A tryptophan on a helix, with a histidine right beside it, marked the patch of Centrin-2 that this nanobody covered. The target came from Echinostomatoidea, and the binder was a single antibody domain of 125 residues. However plausible they seem, the structures and binding effects that follow were all computed, and none was measured.

The target sequence was: MRIDDLTENDIKQIRKSFKLFEESNDGYINTSNLGNALRWLKLIPSEAEIGALREALDPNNTGRLTWDRFLVAAAEIWFATPQQLNSHLWHAFIVFDPDLKGVIPADVMKEILLTYGTEPIPEKEADKLIKKFLNPYHQVEYSFMINMLTR

The starting nanobody was: QVQLVESGGGSVQAGGSLRLSCAASGKTSSIDLVGWFRQAPGKEREGVAALNTFDRSTYYADSVKGRFTVSLDNAKNTVYLQMNSLKPEDTALYYCAAWVLGEFGPPGTGGFSYWGQGTQVTVSA

Co-folded model of the target and the binder:
Amino acid sequence: MRIDDLTENDIKQIRKSFKLFEESNDGYINTSNLGNALRWLKLIPSEAEIGALREALDPNNTGRLTWDRFLVAAAEIWFATPQQLNSHLWHAFIVFDPDLKGVIPADVMKEILLTYGTEPIPEKEADKLIKKFLNPYHQVEYSFMINMLTR
Amino acid sequence: QVQLVESGGGSVQAGGSLRLSCAASGKTSSIDLVGWFRQAPGKEREGVAALNTFDRSTYYADSVKGRFTVSLDNAKNTVYLQMNSLKPEDTALYYCAAWVLGEFGPPGTGGFSYWGQGTQVTVSA
């Protein structure tokens, strides 16, 4: 079972997300927030994966997920393959590269990094990453960024 | 390591069609994305199409949308570029390239680490 493969530190981090999204302190998170709670953990579930998890874990559409159900969801995404994670990041960047040049402007990259997900990269860290892969034309080769972000 | 071999290039009249093939060998399971690129004489290399090997999503440069289609035959480890309604401005040397997680291509290659030698496409008016 994928839950059995989680470390104590992994479970502690997952519990932090659950507590953050547990608005009423009643042992439940809203099922509509499943995607955001997973993204807080820096997981990158697709909309299809979120939909499948909602159907499996809230089949009666109560709108509520217990800790045990959220832990199952997190475990399923926690062990997603590196190819799946990189595929999601590739999709996120390529929409800004309509001519398939392999680069996007540095200011566009910074905006994406500062606004991606529910816990964006801090501005100082984003500036460091961008500077590392900046070309003379003020553009970033985003495949290198993907490799760095998935480490 | 990955080896890529293109084939299917040739000469065709405007409005015609060609299908390019990119046969992959070696550690092909490590390929996350296959891209098609082209370079006309005196011009910079440009991206044409890309295919994500995991979910089969495809992407196209605006200049070829609706005319070109990329596809994958997993059994043959071959990616195809179907080029329809060809124009003289499509004349170029066409390359396939592979993107592999954790491998960094040289600057200016879009991060693609493996490249074929190219196949010539010539479209006459």
């Amino acid at each position: 079972m994928r839950i059995d493969d989680l470390t104590e530190n992994d479970i502690k981090q997952i519990r932090k997300s659950f507590k953050l999204f547990e608005e009423s302190n009643d042992g439940y998170i809203n099922t509509s927030n499943l995607g955001n709670a997973l993204r807080w953990l820096k997981l990158i579930p697709s909309e299809a994966e979120i939909g499948a998890l909602r159907e499996a874990l809230d089949p009666n559409n109560t709108g509520r997920l217990t800790w045990d159900r959220f832990l199952v969801a997190a475990a399923e995404i926690w062990f997603a393959t590196p190819q799946q994670l990189n595929s999601h990041l590739w999709h996120a960047f390529i929409v800004f590269d309509p001519d398939l040049k392999g680069v996007i402007p540095a200011d566009v990259m910074k905006e994406i990094l500062l606004t991606y997900g529910t816990e964006p990269i801090p501005e100082k860290e984003a500036d460091k990453l961008i500077k590392k892969f900046l070309n003379p034309y003020h553009q970033v080769e985003y495949s290198f960024m993907i490799n760095m972000l998935t480490r | 390591q990955v080896q890529l071999v293109e084939s299917g290039g040739g000469s065709v009249q405007a409005g015609g069609s060609l299908r390019l093939s990119c046969a992959a060998s070696g550690k092909t399971s490590s390929i996350d994305l296959v891209g098609w690129f082209r370079q006309a004489p005196g011009k910079e290399r440009e991206g044409v199409a890309a295919l994500n090997t995991f979910d089969r999503s495809t992407y196209y440069a605006d200049s070829v949308k609706g005319r070109f289609t990329v596809s994958l035959d997993n059994a043959k480890n071959t990616v195809y570029l179907q080029m329809n309604s060809l124009k003289p401005e499509d004349t170029a040397l066409y390359y396939c390239a592979a993107w592999v997680l954790g491998e960094f291509g040289p600057p200016g290659t879009g991060g693609f680490s493996y490249w074929g030698q190219g196949t010539q496409v010539t479209v006459s008016a």

Numbering ran straight along each chain, with no antibody scheme. At the outset, the binder's CDR1 and CDR2 loops faced the target helix carrying Trp90 and His91, while CDR3 reached the target stretch from Glu141 to Asn147. Each variant was made from the best binder so far, the current lead, and compared with it.

The first variant tried Phe54 to Trp in CDR2, and binding held about steady, according to the model. The phenylalanine had rested against target Gln84, and the larger ring also reached target Gln83 and Ser87. Covering more of this polar surface brought no evident benefit, so the starting design remained the current lead.

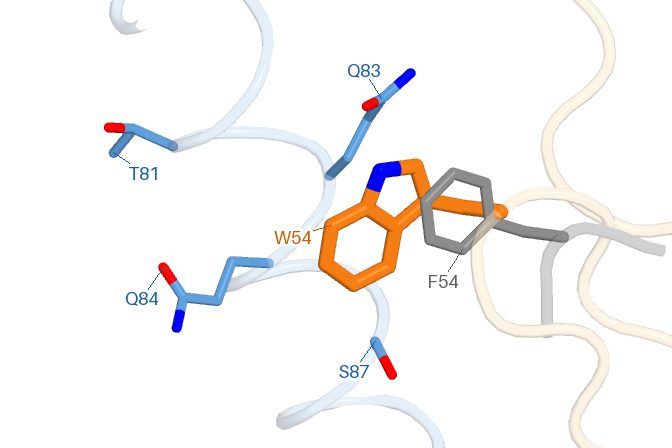
Phe54 to Trp, with the old side chain in gray, the new one in orange, and target Gln83, Gln84 and Ser87 in blue. Throughout, dashed lines are the polar contacts of just the one model drawn; a bond that most other predictions lack is treated as absent in the text.

The Tyr59 to Arg form of the binder was predicted to grip the target about as tightly. This CDR2 tyrosine had hydrogen-bonded to target His91 and leaned on target Ile94. Arginine, long and polar at its tip, did both and also touched target Trp90, which may explain the even exchange. The tyrosine stayed.

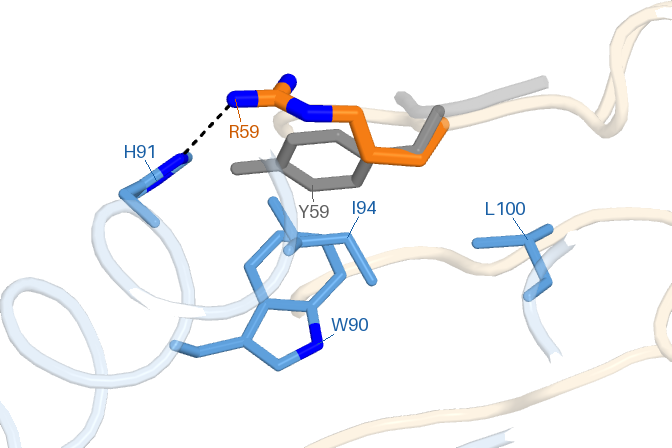
Tyr59 to Arg, beside target Trp90, His91 and Ile94.

After Asp32 to Gln in CDR1, the modelled interface was more stable. Aspartate had hydrogen-bonded to target Gln83, whereas glutamine lay against both target Gln83 and Asn86 without that bond. A longer, neutral side chain may have suited these amides, avoiding the cost of partly burying a charge. This became the current lead.

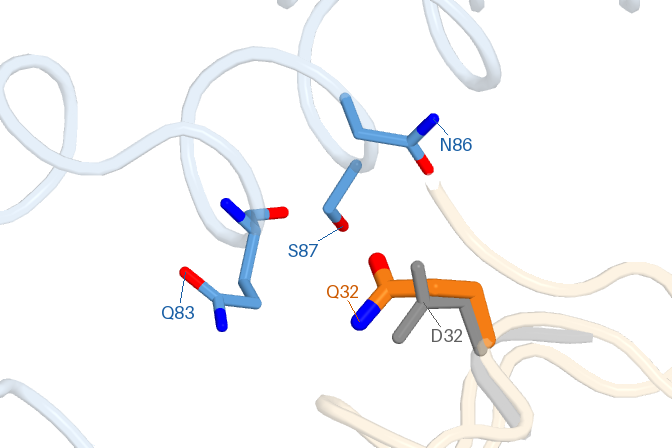
Asp32 to Gln near target Gln83, Asn86 and Ser87, with the old binder laid onto the new pose.

In the variant combining Asp55 to Ala in CDR2 with Gly111 to Lys in CDR3, predicted recognition was far poorer. In the current lead, binder Asp55 hydrogen-bonded to target Ser87 and His91, and the glycine's backbone to target Ser143. The variant could not be placed reliably, so lost bonds or crowding by lysine were only guesses at the cause. Neither edit was kept.

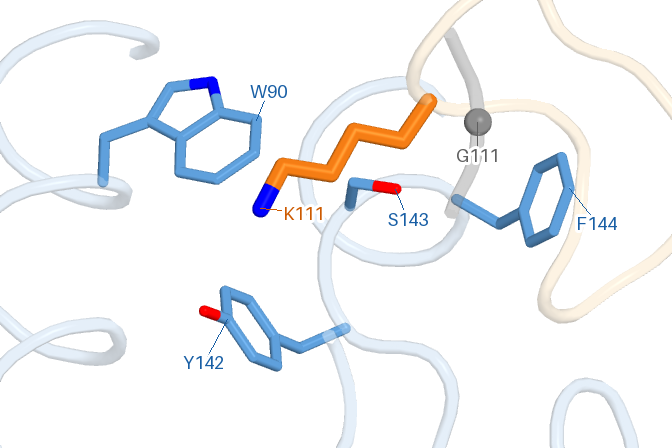
Gly111 to Lys, laid onto the earlier design's pose, near target Trp90, Tyr142 and Ser143.

Introducing Leu101 to Gln and Pro107 to Arg into CDR3 raised the predicted affinity. Leucine had touched target Pro82, Gln83 and Asn86, but glutamine hydrogen-bonded to target Thr150 instead. Where proline had only grazed the surface, arginine formed a salt bridge with target Glu141, bonded to the backbone of target Phe133 and Leu134, and lay against target Phe133 and Phe144. Either edit could have supplied the gain, and both were carried forward.

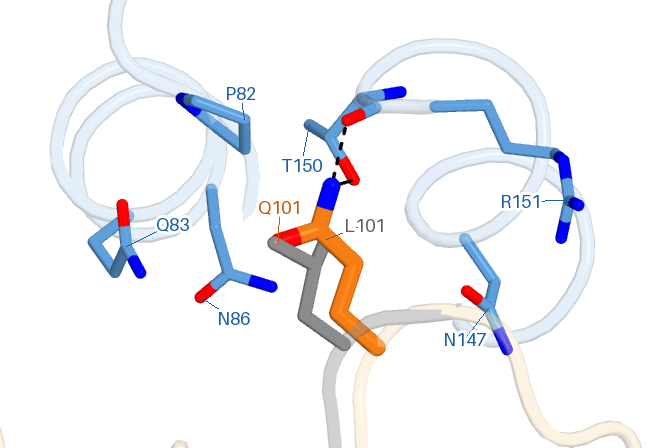
Leu101 to Gln, among target Pro82, Gln83, Asn86 and Thr150.

Engineered into the current lead, Asp55 to Met, Arg107 to Phe and Gly110 to Ser loosened computed binding. Methionine gained contact with target Ser87, His88 and His91, and serine kept the backbone bond to target Ser143. Phenylalanine, however, found no lasting partner. Losing arginine's salt bridge and hydrogen bonds seemed the likeliest cause, though that edit was not tested alone. All three were dropped.

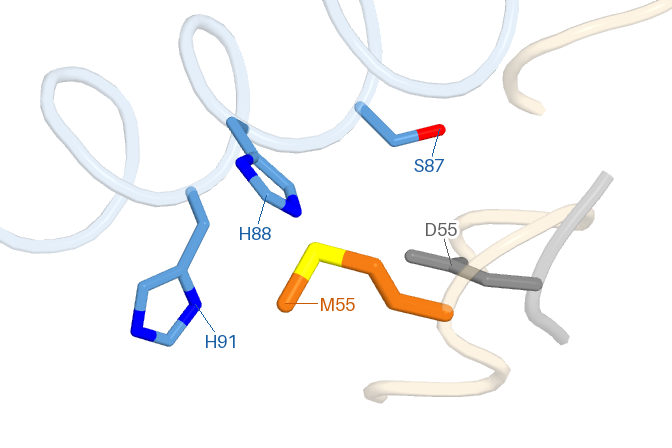
Asp55 to Met, beside target Ser87, His88 and His91.

Next came Gln32 to Asn and Leu33 to Met in CDR1, with Phe104 to Trp in CDR3, and modelled binding rose. Asparagine kept contact with target Asn86 but gave up the hydrogen bonds that glutamine had by then made to target Gln83 and Ser87. Methionine, like leucine, sat against target Trp90. Tryptophan retained target Phe144 and Asn147 and added target Phe133 and Met148, perhaps filling this largely hydrophobic patch better. The three entered the current lead together, their separate shares unknown.

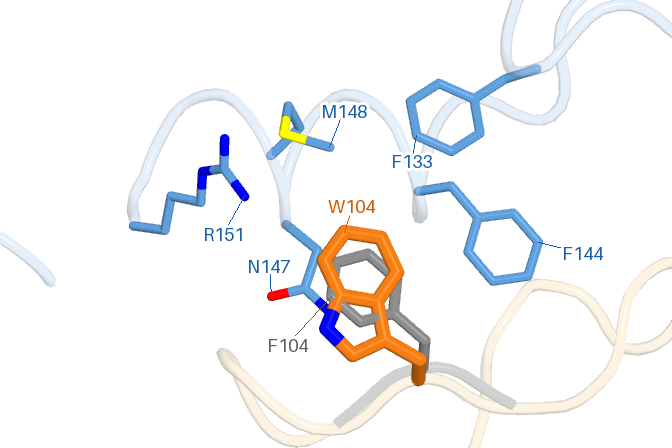
Phe104 to Trp, among target Phe133, Phe144, Asn147 and Met148.

The Ser29 to Arg form was expected to hold the target about as tightly. Both side chains merely brushed target Gln83, so this CDR1 position apparently lay too far out for the added charge to matter. Serine stayed.

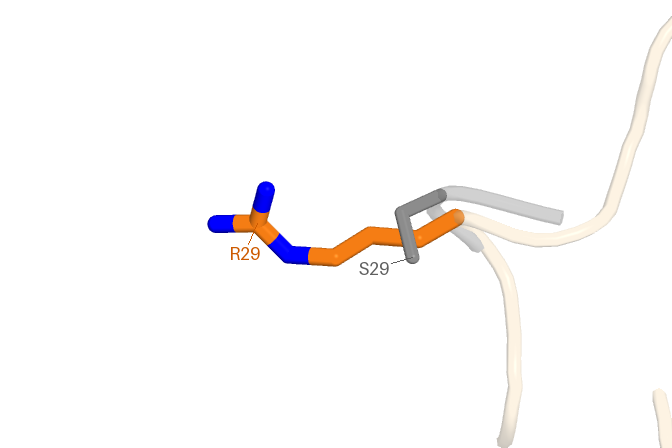
Ser29 to Arg, with no target residue close enough to be drawn.

The interface after Gly110 to Pro was predicted to be more stable. This CDR3 residue's backbone bonded to target Ser143 both before and after. Nearby, binder Gln101 traded a bond to the side chain of target Thr150 for bonds to target Asn147, while binder Trp104 left target Phe133. Proline restricts the backbone and may have held the loop in its binding shape. The edit was kept.

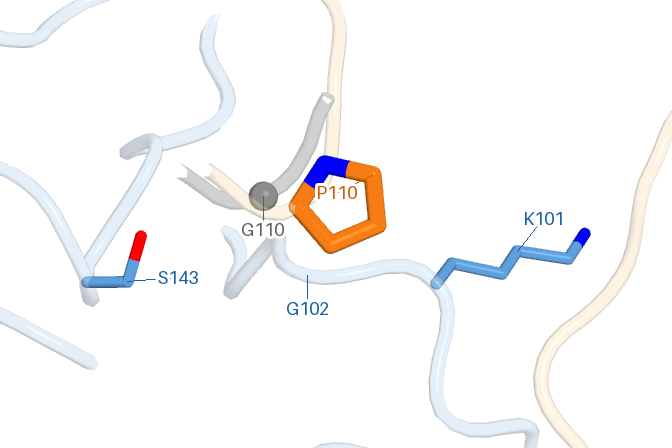
Gly110 to Pro, near target Lys101, Gly102 and Ser143.

With Tyr59 to Phe in CDR2, plus Glu103 to Val and Phe112 to Tyr in CDR3, computed recognition was poorer. The new phenylalanine lacked the hydrogen bond to target His91 and settled among target Trp90, Ile94, Pro98 and Leu100. Valine kept the backbone bond to target Asn147, but binder position 112 lost its contact with target Trp90. This variant could not separate those effects, and it was set aside.

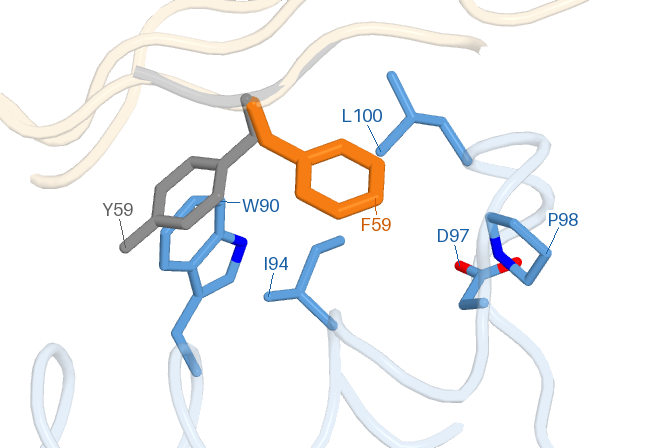
Tyr59 to Phe near target Trp90, Ile94, Pro98 and Leu100, with the old binder laid onto the new pose.

Introducing Arg56 to Gly, Tyr59 to Phe and Glu103 to Val lowered the predicted affinity sharply. Binder position 56, in CDR2, made no consistent contact either way. Phenylalanine touched only target Ile94, and valine lost the backbone bond to target Asn147. Polar attachments had thus gone from both loops, a plausible reason for the drop. The current lead stood.

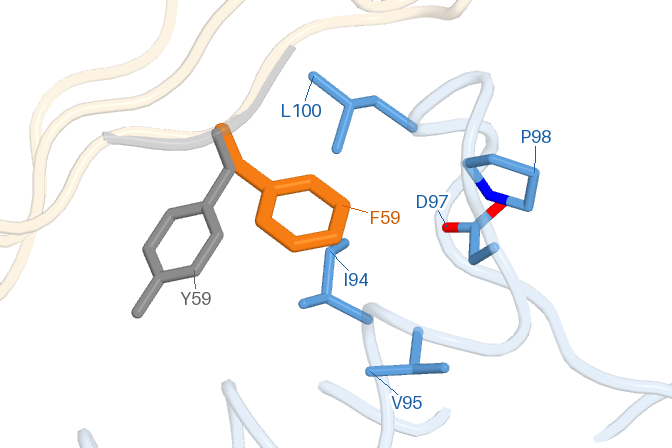
Tyr59 to Phe near target Ile94, Val95 and Pro98, with the old binder overlaid on the new pose.

Built into the current lead alone, Tyr59 to Phe greatly loosened modelled binding. The ring met target Trp90, Ile94, Pro98 and Leu100, but without its hydroxyl it could not bond to target His91. Neither the added hydrophobic contact nor new bonds from binder Asp55 to target Ser87 and His91 compensated, suggesting that the bond mattered from this particular position. The edit was discarded.

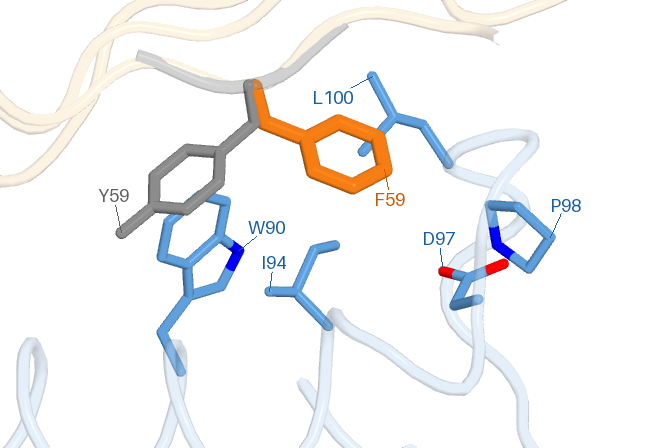
Tyr59 to Phe among target Trp90, Ile94, Pro98 and Leu100, with the old binder superimposed on the new pose.

Glu103 to Val was then tried by itself, and binding dropped steeply in the model. Its backbone bond to target Asn147 faded to a light touch, binder Tyr59 lost target His91, and binder Ser29 picked up target Asp5. Since glutamate had bonded through its backbone, the effect was probably indirect, with the branched valine perhaps reshaping CDR3 and shifting the binder. Glutamate stayed.

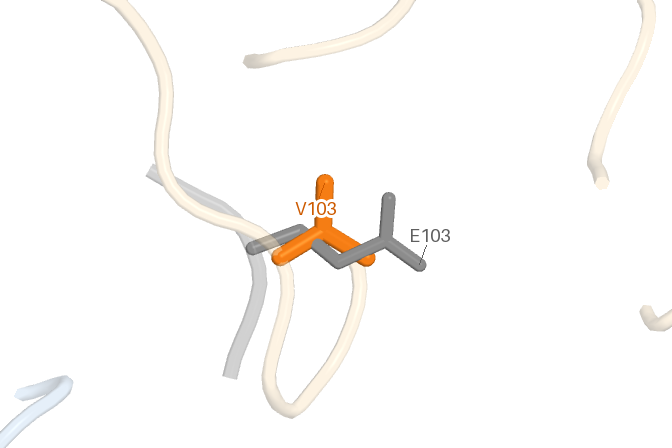
Glu103 to Val, with the old binder laid onto the new pose and no target residue near enough to be drawn.

The Gly108 to Arg form was predicted to grip far less tightly. The backbone bond from this CDR3 position to target Glu141 survived, although binder Arg107 no longer rested on target Phe133. Such modest contact changes did not explain so large a loss. The loop may have needed a backbone shape that glycine adopts more easily. The edit was not kept.

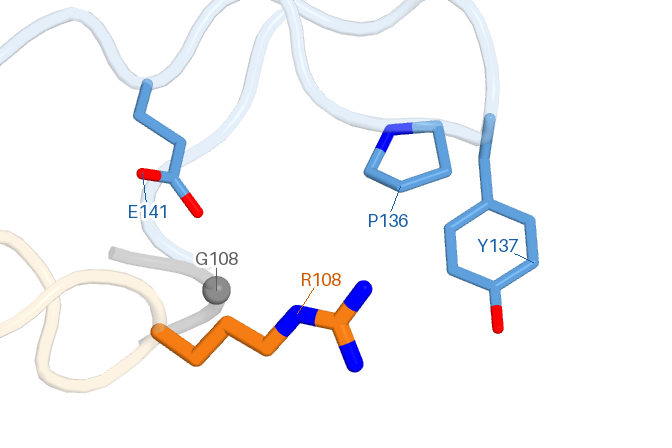
Gly108 to Arg, near target Pro136, Tyr137 and Glu141.

After Asn52 to Glu and Tyr59 to Leu in CDR2, with Val100 to Gly in CDR3, the computed interface was much less stable. The binder sat in a different pose. Glutamate bonded to target His91 where asparagine had bonded to target Ser87, leucine moved to target Ala92, Val95, Phe96 and Tyr116, and glycine lost valine's faint contact with target Asn147. No single edit could be blamed, and none was retained.

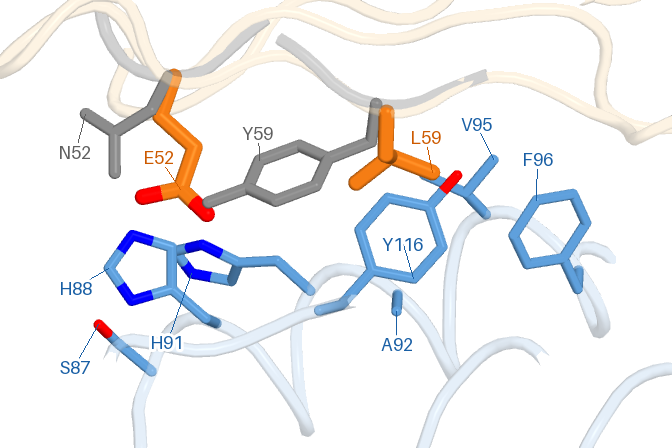
Tyr59 to Leu and Asn52 to Glu near target Ser87, His91, Val95 and Phe96, with the old binder laid onto the new pose.

In the variant with Tyr59 to Lys and Thr109 to Val, predicted recognition was much poorer. Lysine lay along target Trp90, Ile94 and Leu100 but, unlike arginine earlier, made no bond to target His91. In CDR3, valine lost threonine's slight contact with target Glu141 and Phe144. The binder's framework also lost contacts with the target loop from Pro98 to Leu100. The missing histidine bond was a likely contributor, though not isolated here, and the current lead was unchanged.

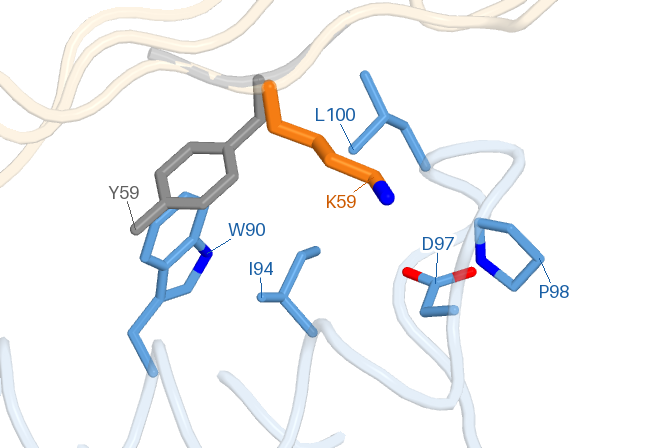
Tyr59 to Lys near target Trp90, Ile94 and Leu100, with the old binder overlaid on the new pose.

Introducing Tyr59 to Thr greatly lowered the expected affinity. Threonine touched only target Ile94, its hydroxyl presumably too close to the backbone to reach target His91. Binder Ser57 bonded to that histidine instead, while framework contacts with target Pro98 and Leu100 disappeared. Tyrosine was retained.

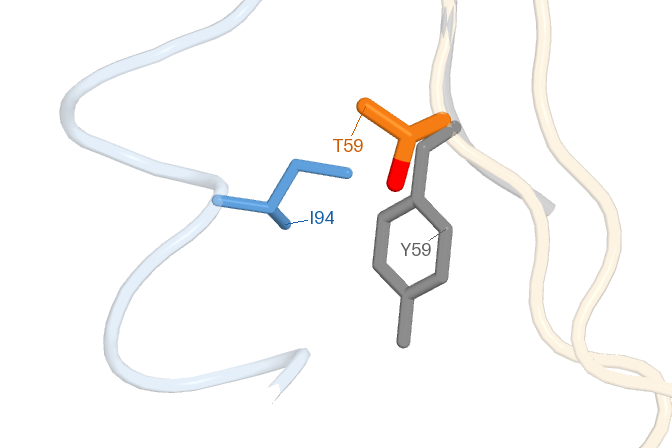
Tyr59 to Thr beside target Ile94, with the old binder laid onto the new pose.

The best design was therefore the one completed by Gly110 to Pro, which also carried Asp32 to Asn (by way of Gln), Leu33 to Met, Leu101 to Gln, Phe104 to Trp and Pro107 to Arg. It was predicted to bind far better than the start, and its interface was modelled with confidence.

Its sequence was: QVQLVESGGGSVQAGGSLRLSCAASGKTSSINMVGWFRQAPGKEREGVAALNTFDRSTYYADSVKGRFTVSLDNAKNTVYLQMNSLKPEDTALYYCAAWVQGEWGPRGTPGFSYWGQGTQVTVSA

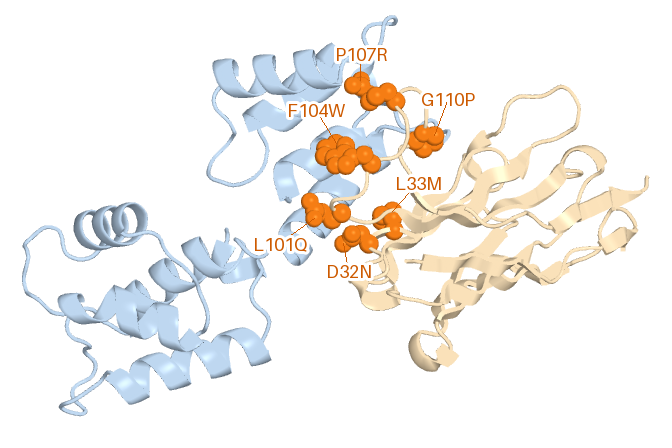
The whole final complex, with the target in pale blue, the binder in pale orange, and side chains that differ from the start as orange spheres.

So what did this target want? Along its Trp90 helix, the predictions favored a neutral amide at binder position 32, with hydrophobic binder residues Met33, Trp99 and Phe112 around the tryptophan. At binder position 59 they favored a side chain that could rest on target Ile94 while hydrogen-bonding to target His91. Tyrosine did this, as did arginine in the starting design.

In CDR3, the favored arrangement set binder Gln101 against target Asn147 and Thr150, a large aromatic at binder position 104 against target Phe144 and Met148, and binder Arg107 against target Glu141, though each arrived alongside other edits. The loop's backbone bonded to target Glu141, Ser143 and Asn147, and the predictions preferred binder Glu103, Gly108 and Pro110, probably for the shape they gave it.

Extra bulk at binder positions 29 and 54 earned no clear gain. The predictions argued against valine at binder position 103, arginine at 108 and, most consistently, any edit at 59 that gave up the bond to the target's histidine, even in exchange for more hydrophobic contact.